# Minibinder variants against a DUF2877 protein

The target is a DUF2877 domain-containing protein from Sphingomonadales.

Target sequence: MAYGESYPVELPRPIPGGYGNRLFLFVIRRMATAGVNDAHAANAMLGAFGKSYRRPLVLMRAMMLELARAASRKILVAPCCCARMTADEAAIMQAVGDALRDPHTAFDNVSGLLGNDDALGALTCLQAVAQAHSDLGRPLDLYAAS

Starting binder: SAIKDLAKFAIETAMKALSEPGLSTEEIDEKMLEVLQKVFEKIRKLPISGDIDLMNKRLYKILDEVLMIADKAAGLGEDYTEEELMDYIFNN

Predicted starting complex, target first:
Amino acid sequence: MAYGESYPVELPRPIPGGYGNRLFLFVIRRMATAGVNDAHAANAMLGAFGKSYRRPLVLMRAMMLELARAASRKILVAPCCCARMTADEAAIMQAVGDALRDPHTAFDNVSGLLGNDDALGALTCLQAVAQAHSDLGRPLDLYAAS
Amino acid sequence: SAIKDLAKFAIETAMKALSEPGLSTEEIDEKMLEVLQKVFEKIRKLPISGDIDLMNKRLYKILDEVLMIADKAAGLGEDYTEEELMDYIFNN
């Protein structure tokens, strides 16, 4: 497909397990490709959260707009069907997984992703997104293994 | 404080934007996103003064309360006063 032909992207990391993590990445990929109002992203959030969909959906939109505003470098996303992540996607997943329990590490990861230290808005969004997913029973705890 | 002023701004702006009766689901989502973007404009102007953990804890609660106001407007949430919402951010 077109992305692989014109864009030599290394895909070093598999998608973490768990419904919340896969949903989060799918929504990011849809919004990055088709905009924050993408109907497929909204439908996925509606399917996952039912009547409680608004909180996580609107926070995801805000997060994507803030990342786009603050970035001084191009953030690379893979196609929605891709089973592996770019390094940038992995950084976002790591940051949201750390956002509540280790905000300093999450801040540094977001700063690296953005290419600058204008990361407070994005970190705040990641914390709110992480809290919303957790409250609604689909936590984004990427790397917690018992 | 600057974070307290931001919290009042966010809550009051959300309550004003979402006070109209008969808003559709899509209208509520759009208005809420607009409120959140205004809040981010103010967040970006906050000095990063060193205690990032406390700052972030209060900031994400502010965003979450904008969403609680939107849920009330959609008929899904409880009706909280501004005083109650402010108290939750700063006294919990």

All structures here are computer models, and effects on binding are predicted from them rather than measured.

## The target's Arg54, Arg55 and Glu66

Trial 1 puts methionine in place of Leu67, which sits on binder helix 3 against the target's Arg55, Val58 and Leu59. Predicted affinity increases sharply, and this variant becomes the current lead. Met67 touches only Arg55 and Leu59, so the contacts do not explain the gain, though a flexible, unbranched chain may fit more comfortably here.

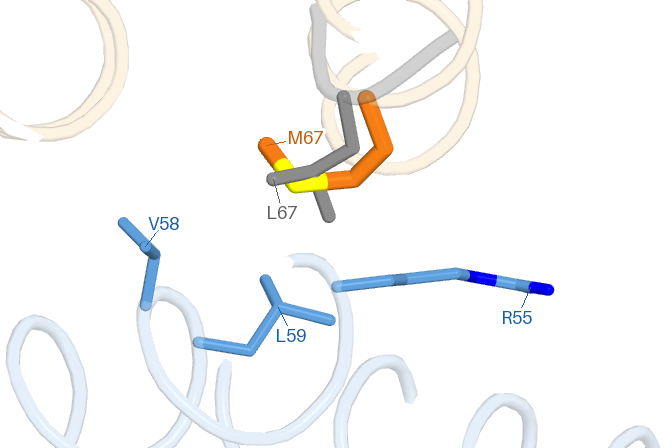
Methionine (orange) in place of Leu67 (gray), with target Arg55, Val58 and Leu59 in blue. Each close-up shows one of several predicted models, with close polar atoms joined by dashes; some don't hold up in repeat predictions, and the text doesn't count them.

Trial 2 tries tyrosine in place of Ile28, a helix 2 residue resting on target Arg54. It ranks lower than the current lead. Tyr28 finds no lasting partner, and binder Asp29 loses its hydrogen bond to target Tyr53. The ring may be too bulky to lie along the arginine.

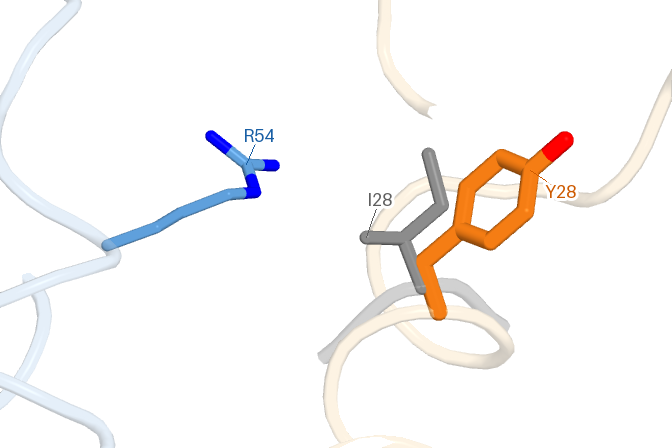
Tyrosine in place of Ile28, with target Arg54.

Trial 3 has lysine in place of Arg44, which reaches from helix 2 to form a salt bridge with target Glu66 while lying against target Arg69. Predicted affinity decreases. Lys44 loses the bridge but stays near Arg69, probably leaving the repulsion between positive charges uncompensated.

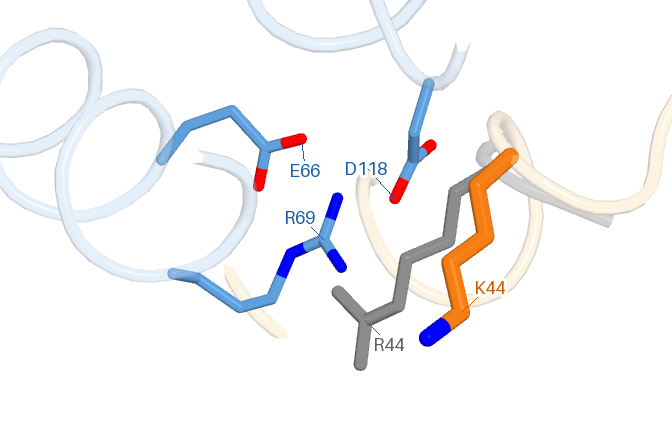
Lysine in place of Arg44, with target Glu66, Arg69 and Asp118.

## The contact faces of binder helices 2 and 3

Trial 4 puts tyrosine in place of both Leu33, which touches target Val58, Arg61, Ala62 and Leu65, and Ile48, a loop residue against target Phe107. The variant ranks far lower. It has no reliably modelled binding position, so crowding by either ring is only a guess.

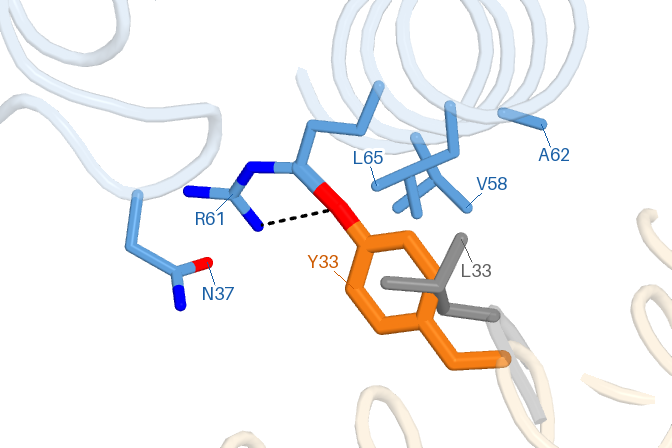
Tyrosine in place of Leu33, with target Val58, Arg61, Ala62 and Leu65.

Trial 5 changes helix 3, with isoleucine in place of the binder's Leu59 and lysine in place of Asp64. The leucine contacts target Leu120 and Thr124, and the aspartate pairs with target Arg55. Predicted affinity decreases steeply. Ile59 only grazes Thr124, and the salt bridge is gone. Looser packing and a positive charge facing an arginine could both contribute.

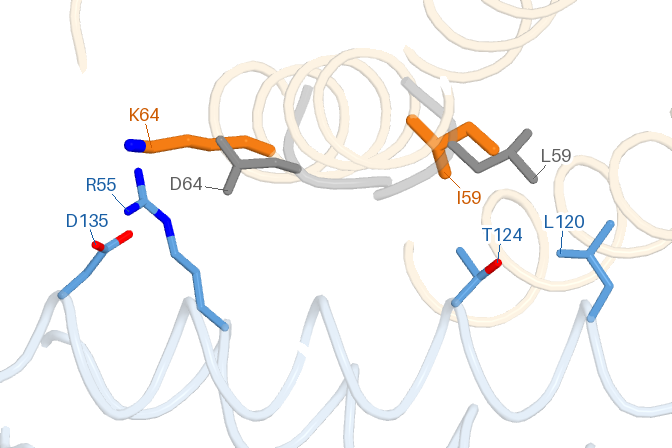
Isoleucine in place of Leu59 and lysine in place of Asp64, with target Arg55, Leu120 and Thr124.

Trial 6 combines tyrosine in place of Leu36, which meets target Ala62, with methionine in place of Arg44, the partner of target Glu66. This pair ranks far below the current lead, and its placement is uncertain. Tyrosine may overfill the space by the alanine, and methionine cannot form a salt bridge.

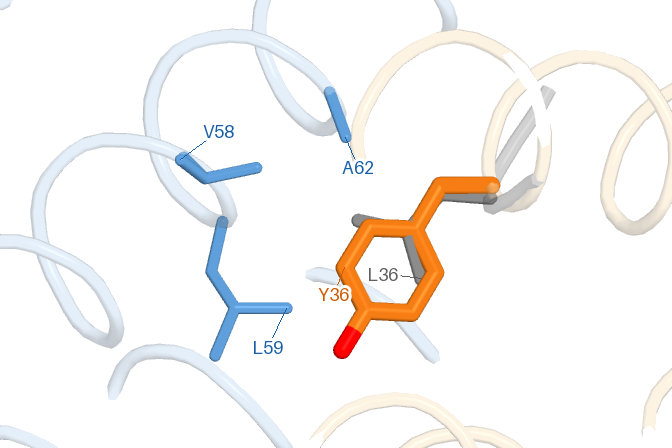
Tyrosine in place of Leu36, with target Val58, Leu59 and Ala62.

Trial 7 uses threonine in place of Ile43 and glutamine in place of Leu59, two binder residues that lean on target Leu120. A large decrease in predicted affinity follows. Thr43 merely brushes the target's Leu120 and Thr124, while Gln59 keeps only Thr124. Polar side chains probably cover the target leucine poorly.

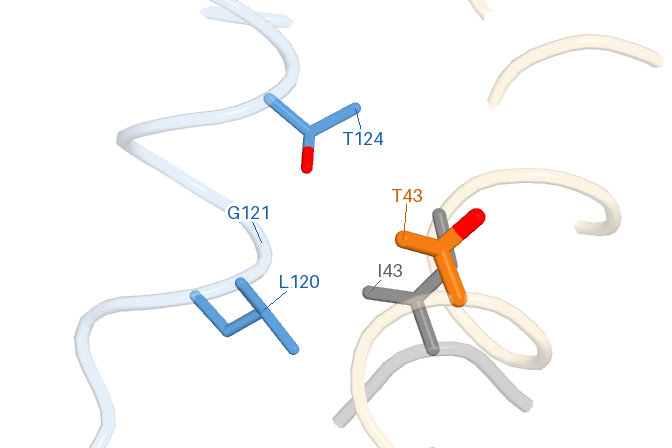
Threonine in place of Ile43, with target Leu120, Gly121 and Thr124.

Trial 8 puts tyrosine in place of Phe40, which lies on target Gly121 and Cys125, and glutamine in place of Arg44, beside target Glu66 and Arg69. The design ranks much lower and yields no dependable complex. A hydroxyl may be hard to bury against the target helix, but this trial cannot separate the two substitutions.

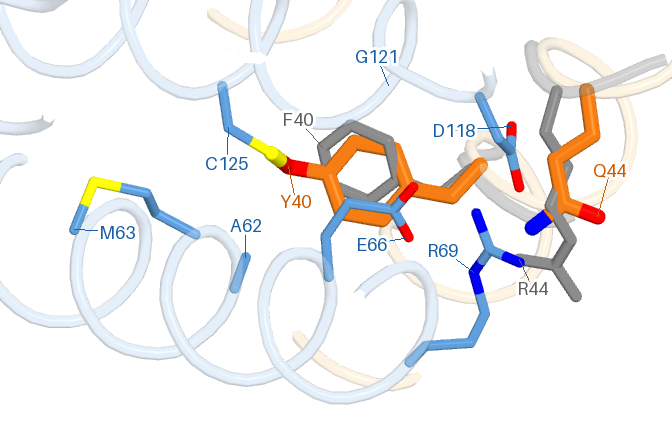
Tyrosine in place of Phe40 and glutamine in place of Arg44, with target Glu66, Arg69, Gly121 and Cys125.

Trial 9 has phenylalanine in place of Tyr60, which touches target Leu100 and Gln127, and arginine in place of Leu63, which touches target Thr124 and Ala128. Predicted affinity decreases greatly, and the model is too uncertain to give contacts. Burying a charge at position 63 is a plausible cause, though the missing hydroxyl may also matter.

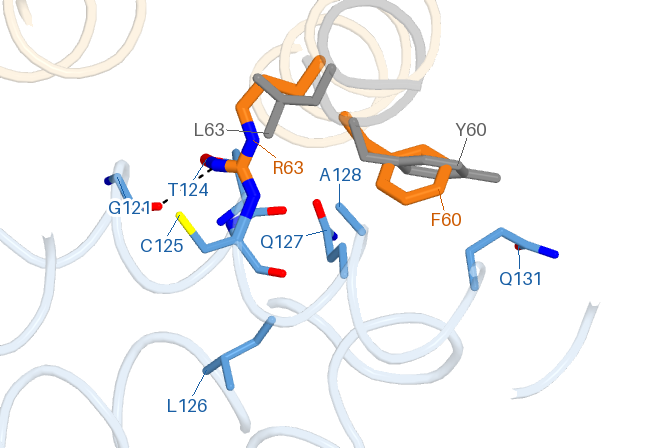
Phenylalanine in place of Tyr60 and arginine in place of Leu63, with target Thr124, Gln127, Ala128 and Gln131.

## Around the target's arginines

Trial 10 tries tyrosine in place of Met67, which rests against target Arg55 and Leu59. It ranks far lower. Tyr67 contacts the target's Arg54 and Arg55 and hydrogen bonds to the Arg55 backbone, but leaves Leu59. The new bond apparently cannot make up for a rigid ring's poorer fit.

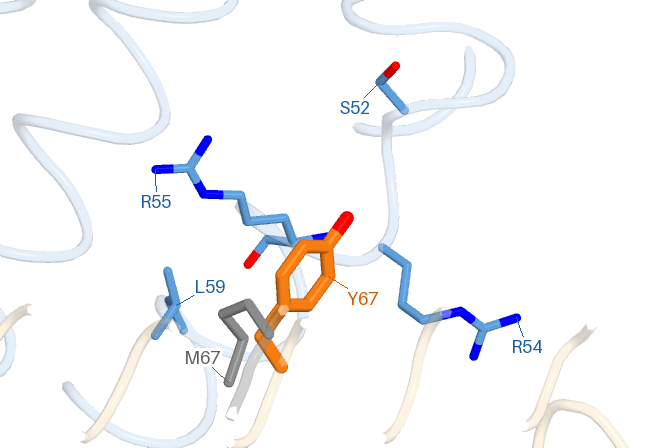
Tyrosine in place of Met67, with target Arg54, Arg55 and Leu59.

Trial 11 puts glutamate in place of Arg44, which pairs with target Glu66 next to target Arg69. Predicted affinity decreases. Glu44 forms a salt bridge with Arg69, but gives up Glu66 and sits near the target's negative Asp118. The reversal seems to trade one repulsion for another.

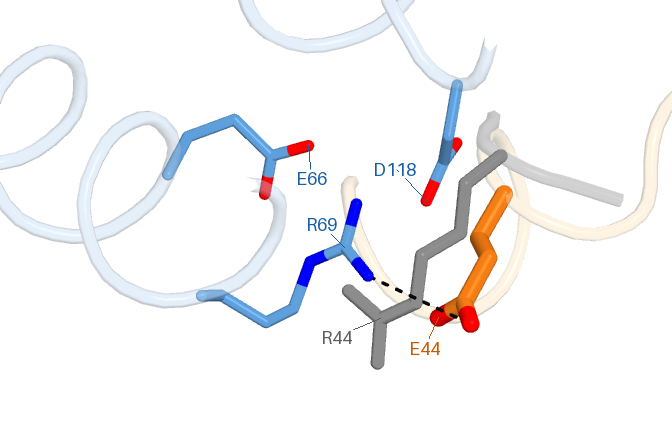
Glutamate in place of Arg44, with target Glu66, Arg69 and Asp118.

Trial 12 pairs asparagine in place of Ile43, a contact of target Leu120, with tryptophan in place of Arg44, the partner of target Glu66. The result ranks far lower, with no trustworthy binding arrangement. Lost nonpolar packing, the missing charge or the large ring could each be responsible.

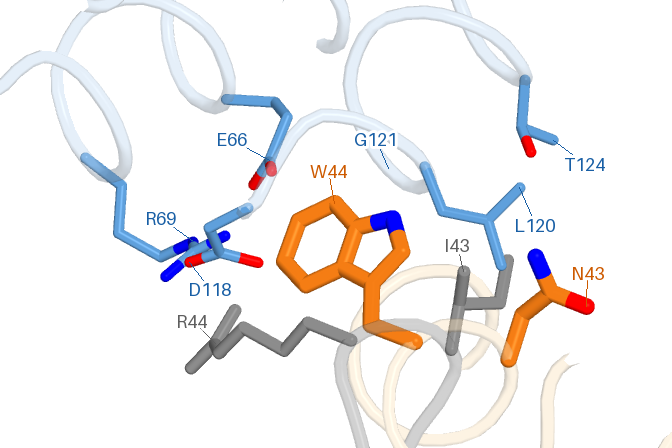
Asparagine in place of Ile43 and tryptophan in place of Arg44, with target Glu66, Arg69 and Leu120.

Trial 13 has tryptophan in place of Ile28, on target Arg54, and asparagine in place of Leu63, on target Thr124 and Ala128. Predicted affinity decreases sharply, and the binder's position is unresolved. As in trials 2 and 9, bulk at position 28 or polarity at 63 may be at fault.

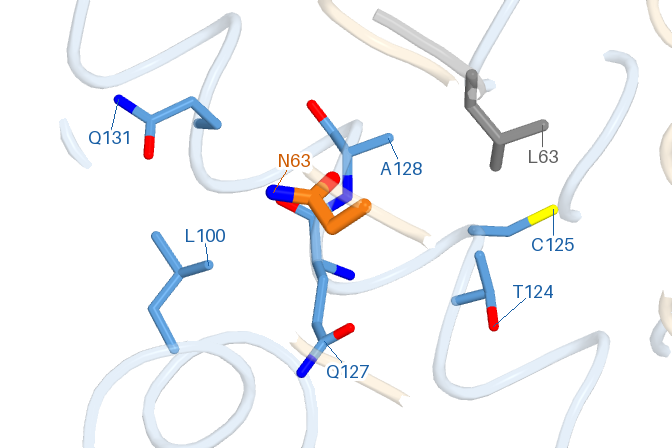
Asparagine in place of Leu63, overlaid on the earlier design's pose, with target Thr124, Cys125 and Ala128.

## Binder helix 2 and its neighbors

Trial 14 puts tyrosine in place of Gln37, which just reaches target Leu65. The variant ranks lower. Tyr37 makes no consistent contact, and binder Leu33 loses Leu65. Binder Asp29 gains a salt bridge to target Arg61 but loses its hydrogen bond to target Tyr53, suggesting that the helix shifts.

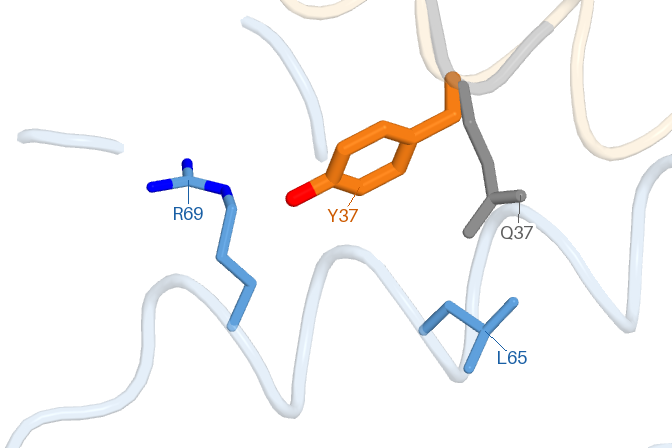
Tyrosine in place of Gln37, with target Leu65 and Arg69.

Trial 15 combines glutamate in place of Lys16, a helix 1 residue with no stable target contact, and leucine in place of Phe40, which covers target Gly121 and Cys125. Predicted affinity increases greatly, and both substitutions join Met67 in the current lead. Leu40 keeps the same partners, and Glu16 has none. Binder Tyr60 gains a hydrogen bond to target Gln131, while binder Leu36 and Met67 reach target Val58 and Arg54, respectively. The smaller leucine may let the helices settle better, although the charge change could also help.

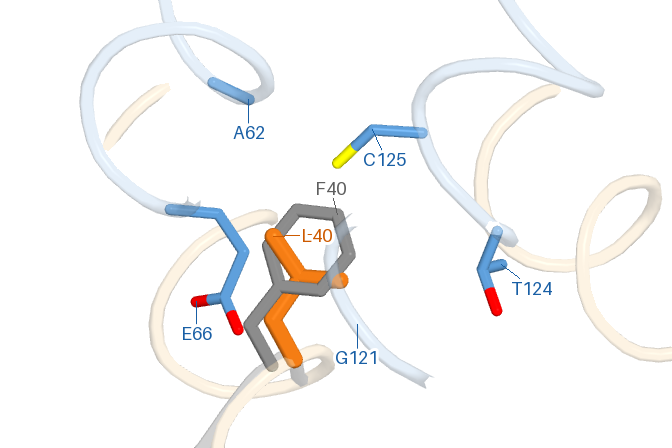
Leucine in place of Phe40, with target Ala62, Gly121 and Cys125.

Trial 16 tries methionine in place of Leu33, which now touches target Arg61, Ala62 and Leu65. It ranks about level with the current lead and is not kept. Met33 adds target Val58, but binder Leu36 loses that contact and binder Asp29 loses its bond to target Tyr53, so the changes may cancel.

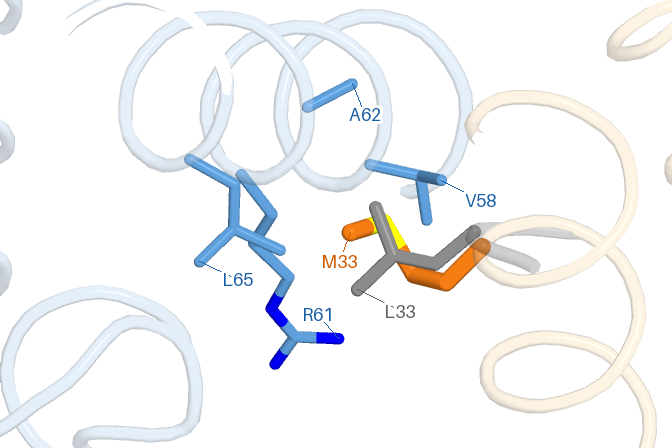
Methionine in place of Leu33, with target Val58, Arg61, Ala62 and Leu65.

Trial 17 has glutamine in place of Arg44, the partner of target Glu66, and leucine in place of Ile52, which meets target His104 and Phe107 from helix 3. Predicted affinity is essentially unchanged, and the current lead stays. Leu52 retains only His104. Gln44 hydrogen bonds to Glu66 and lies on target Arg69 without charge repulsion, which may offset the lost salt bridge. This points toward Tyr40 as the problem in trial 8, although the surrounding sequence differs.

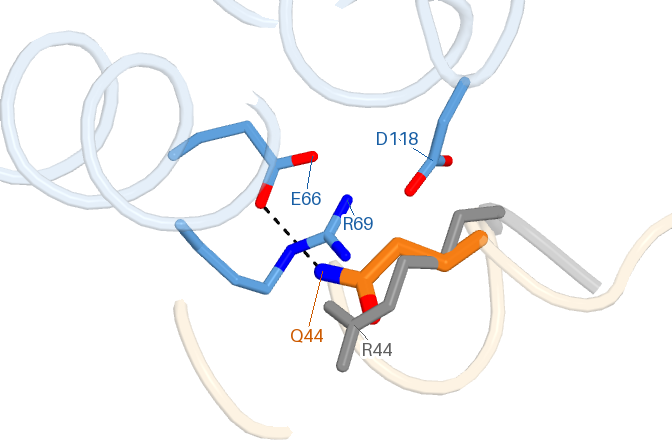
Glutamine in place of Arg44, with target Glu66, Arg69 and Asp118.

Trial 18 puts aspartate in place of Thr25, which skims target Tyr53 and Arg54, and alanine in place of Met32, which lightly touches target Val58. The pair ranks higher and is carried forward. Asp25 and binder Asp71 both gain salt bridges to Arg54, while Ala32 remains a marginal contact. Charge pairing is a likely reason, but neither substitution is tested alone.

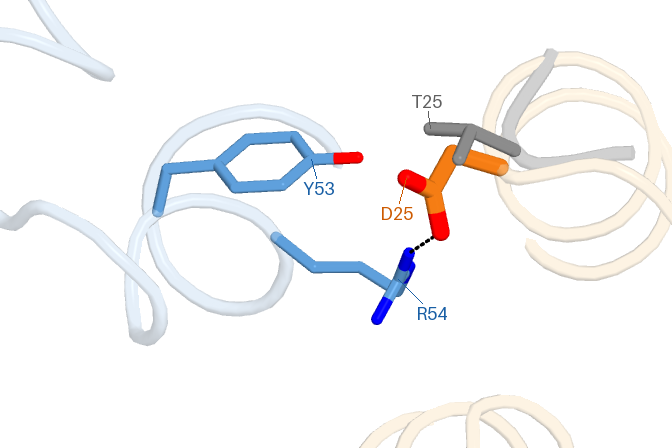
Aspartate in place of Thr25, with target Tyr53 and Arg54.

Trial 19 uses glutamate in place of Asp29, which hydrogen bonds to the target's Tyr53, pairs with its Arg54 and touches its Val58. The ranking hardly moves, so Asp29 stays. Glu29 keeps the hydrogen bond and switches its salt bridge to target Arg61, apparently an even exchange.

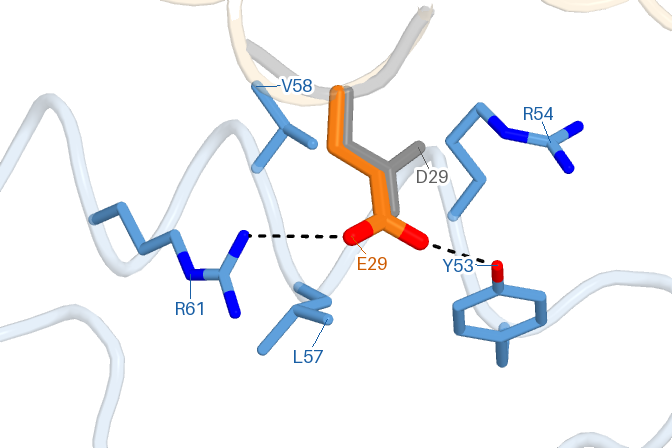
Glutamate in place of Asp29, with target Tyr53, Arg54, Val58 and Arg61.

## The whole interface

The best design overall comes from trial 18. It carries Glu16, Asp25, Ala32, Leu40 and Met67, ranks far higher than the start, and has a confidently predicted interface.

Final binder: SAIKDLAKFAIETAMEALSEPGLSDEEIDEKALEVLQKVLEKIRKLPISGDIDLMNKRLYKILDEVMMIADKAAGLGEDYTEEELMDYIFNN

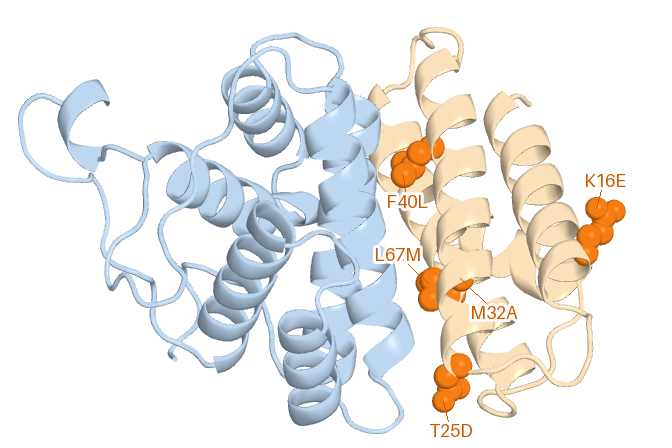
The final complex, with the target pale blue, the binder pale orange and side chains that differ from the start as orange spheres.

The predictions favor a core of medium-sized nonpolar side chains on binder helices 2 and 3. Leu33, Leu36 and Met67 cover the target helix around Val58 and Ala62, with methionine clearly preferred at position 67 and tolerated at 33. The binder's Leu40, Ile43, Leu59 and Leu63, together with Tyr60, cover the target stretch from Leu120 to Gln131.

Around that core, they favor acidic binder residues at positions 25, 29 and 71 for target Arg54, and at 64 for target Arg55. Position 44 appears to need a side chain that bonds to target Glu66, as arginine and glutamine do and lysine and glutamate do not.

They disfavor tyrosine at binder positions 28, 37 and 67. New aromatic residues at 33, 36, 40 or 44, polar residues at 43, 59 or 63, and lysine at 64 also look best avoided, though that evidence comes only from paired substitutions.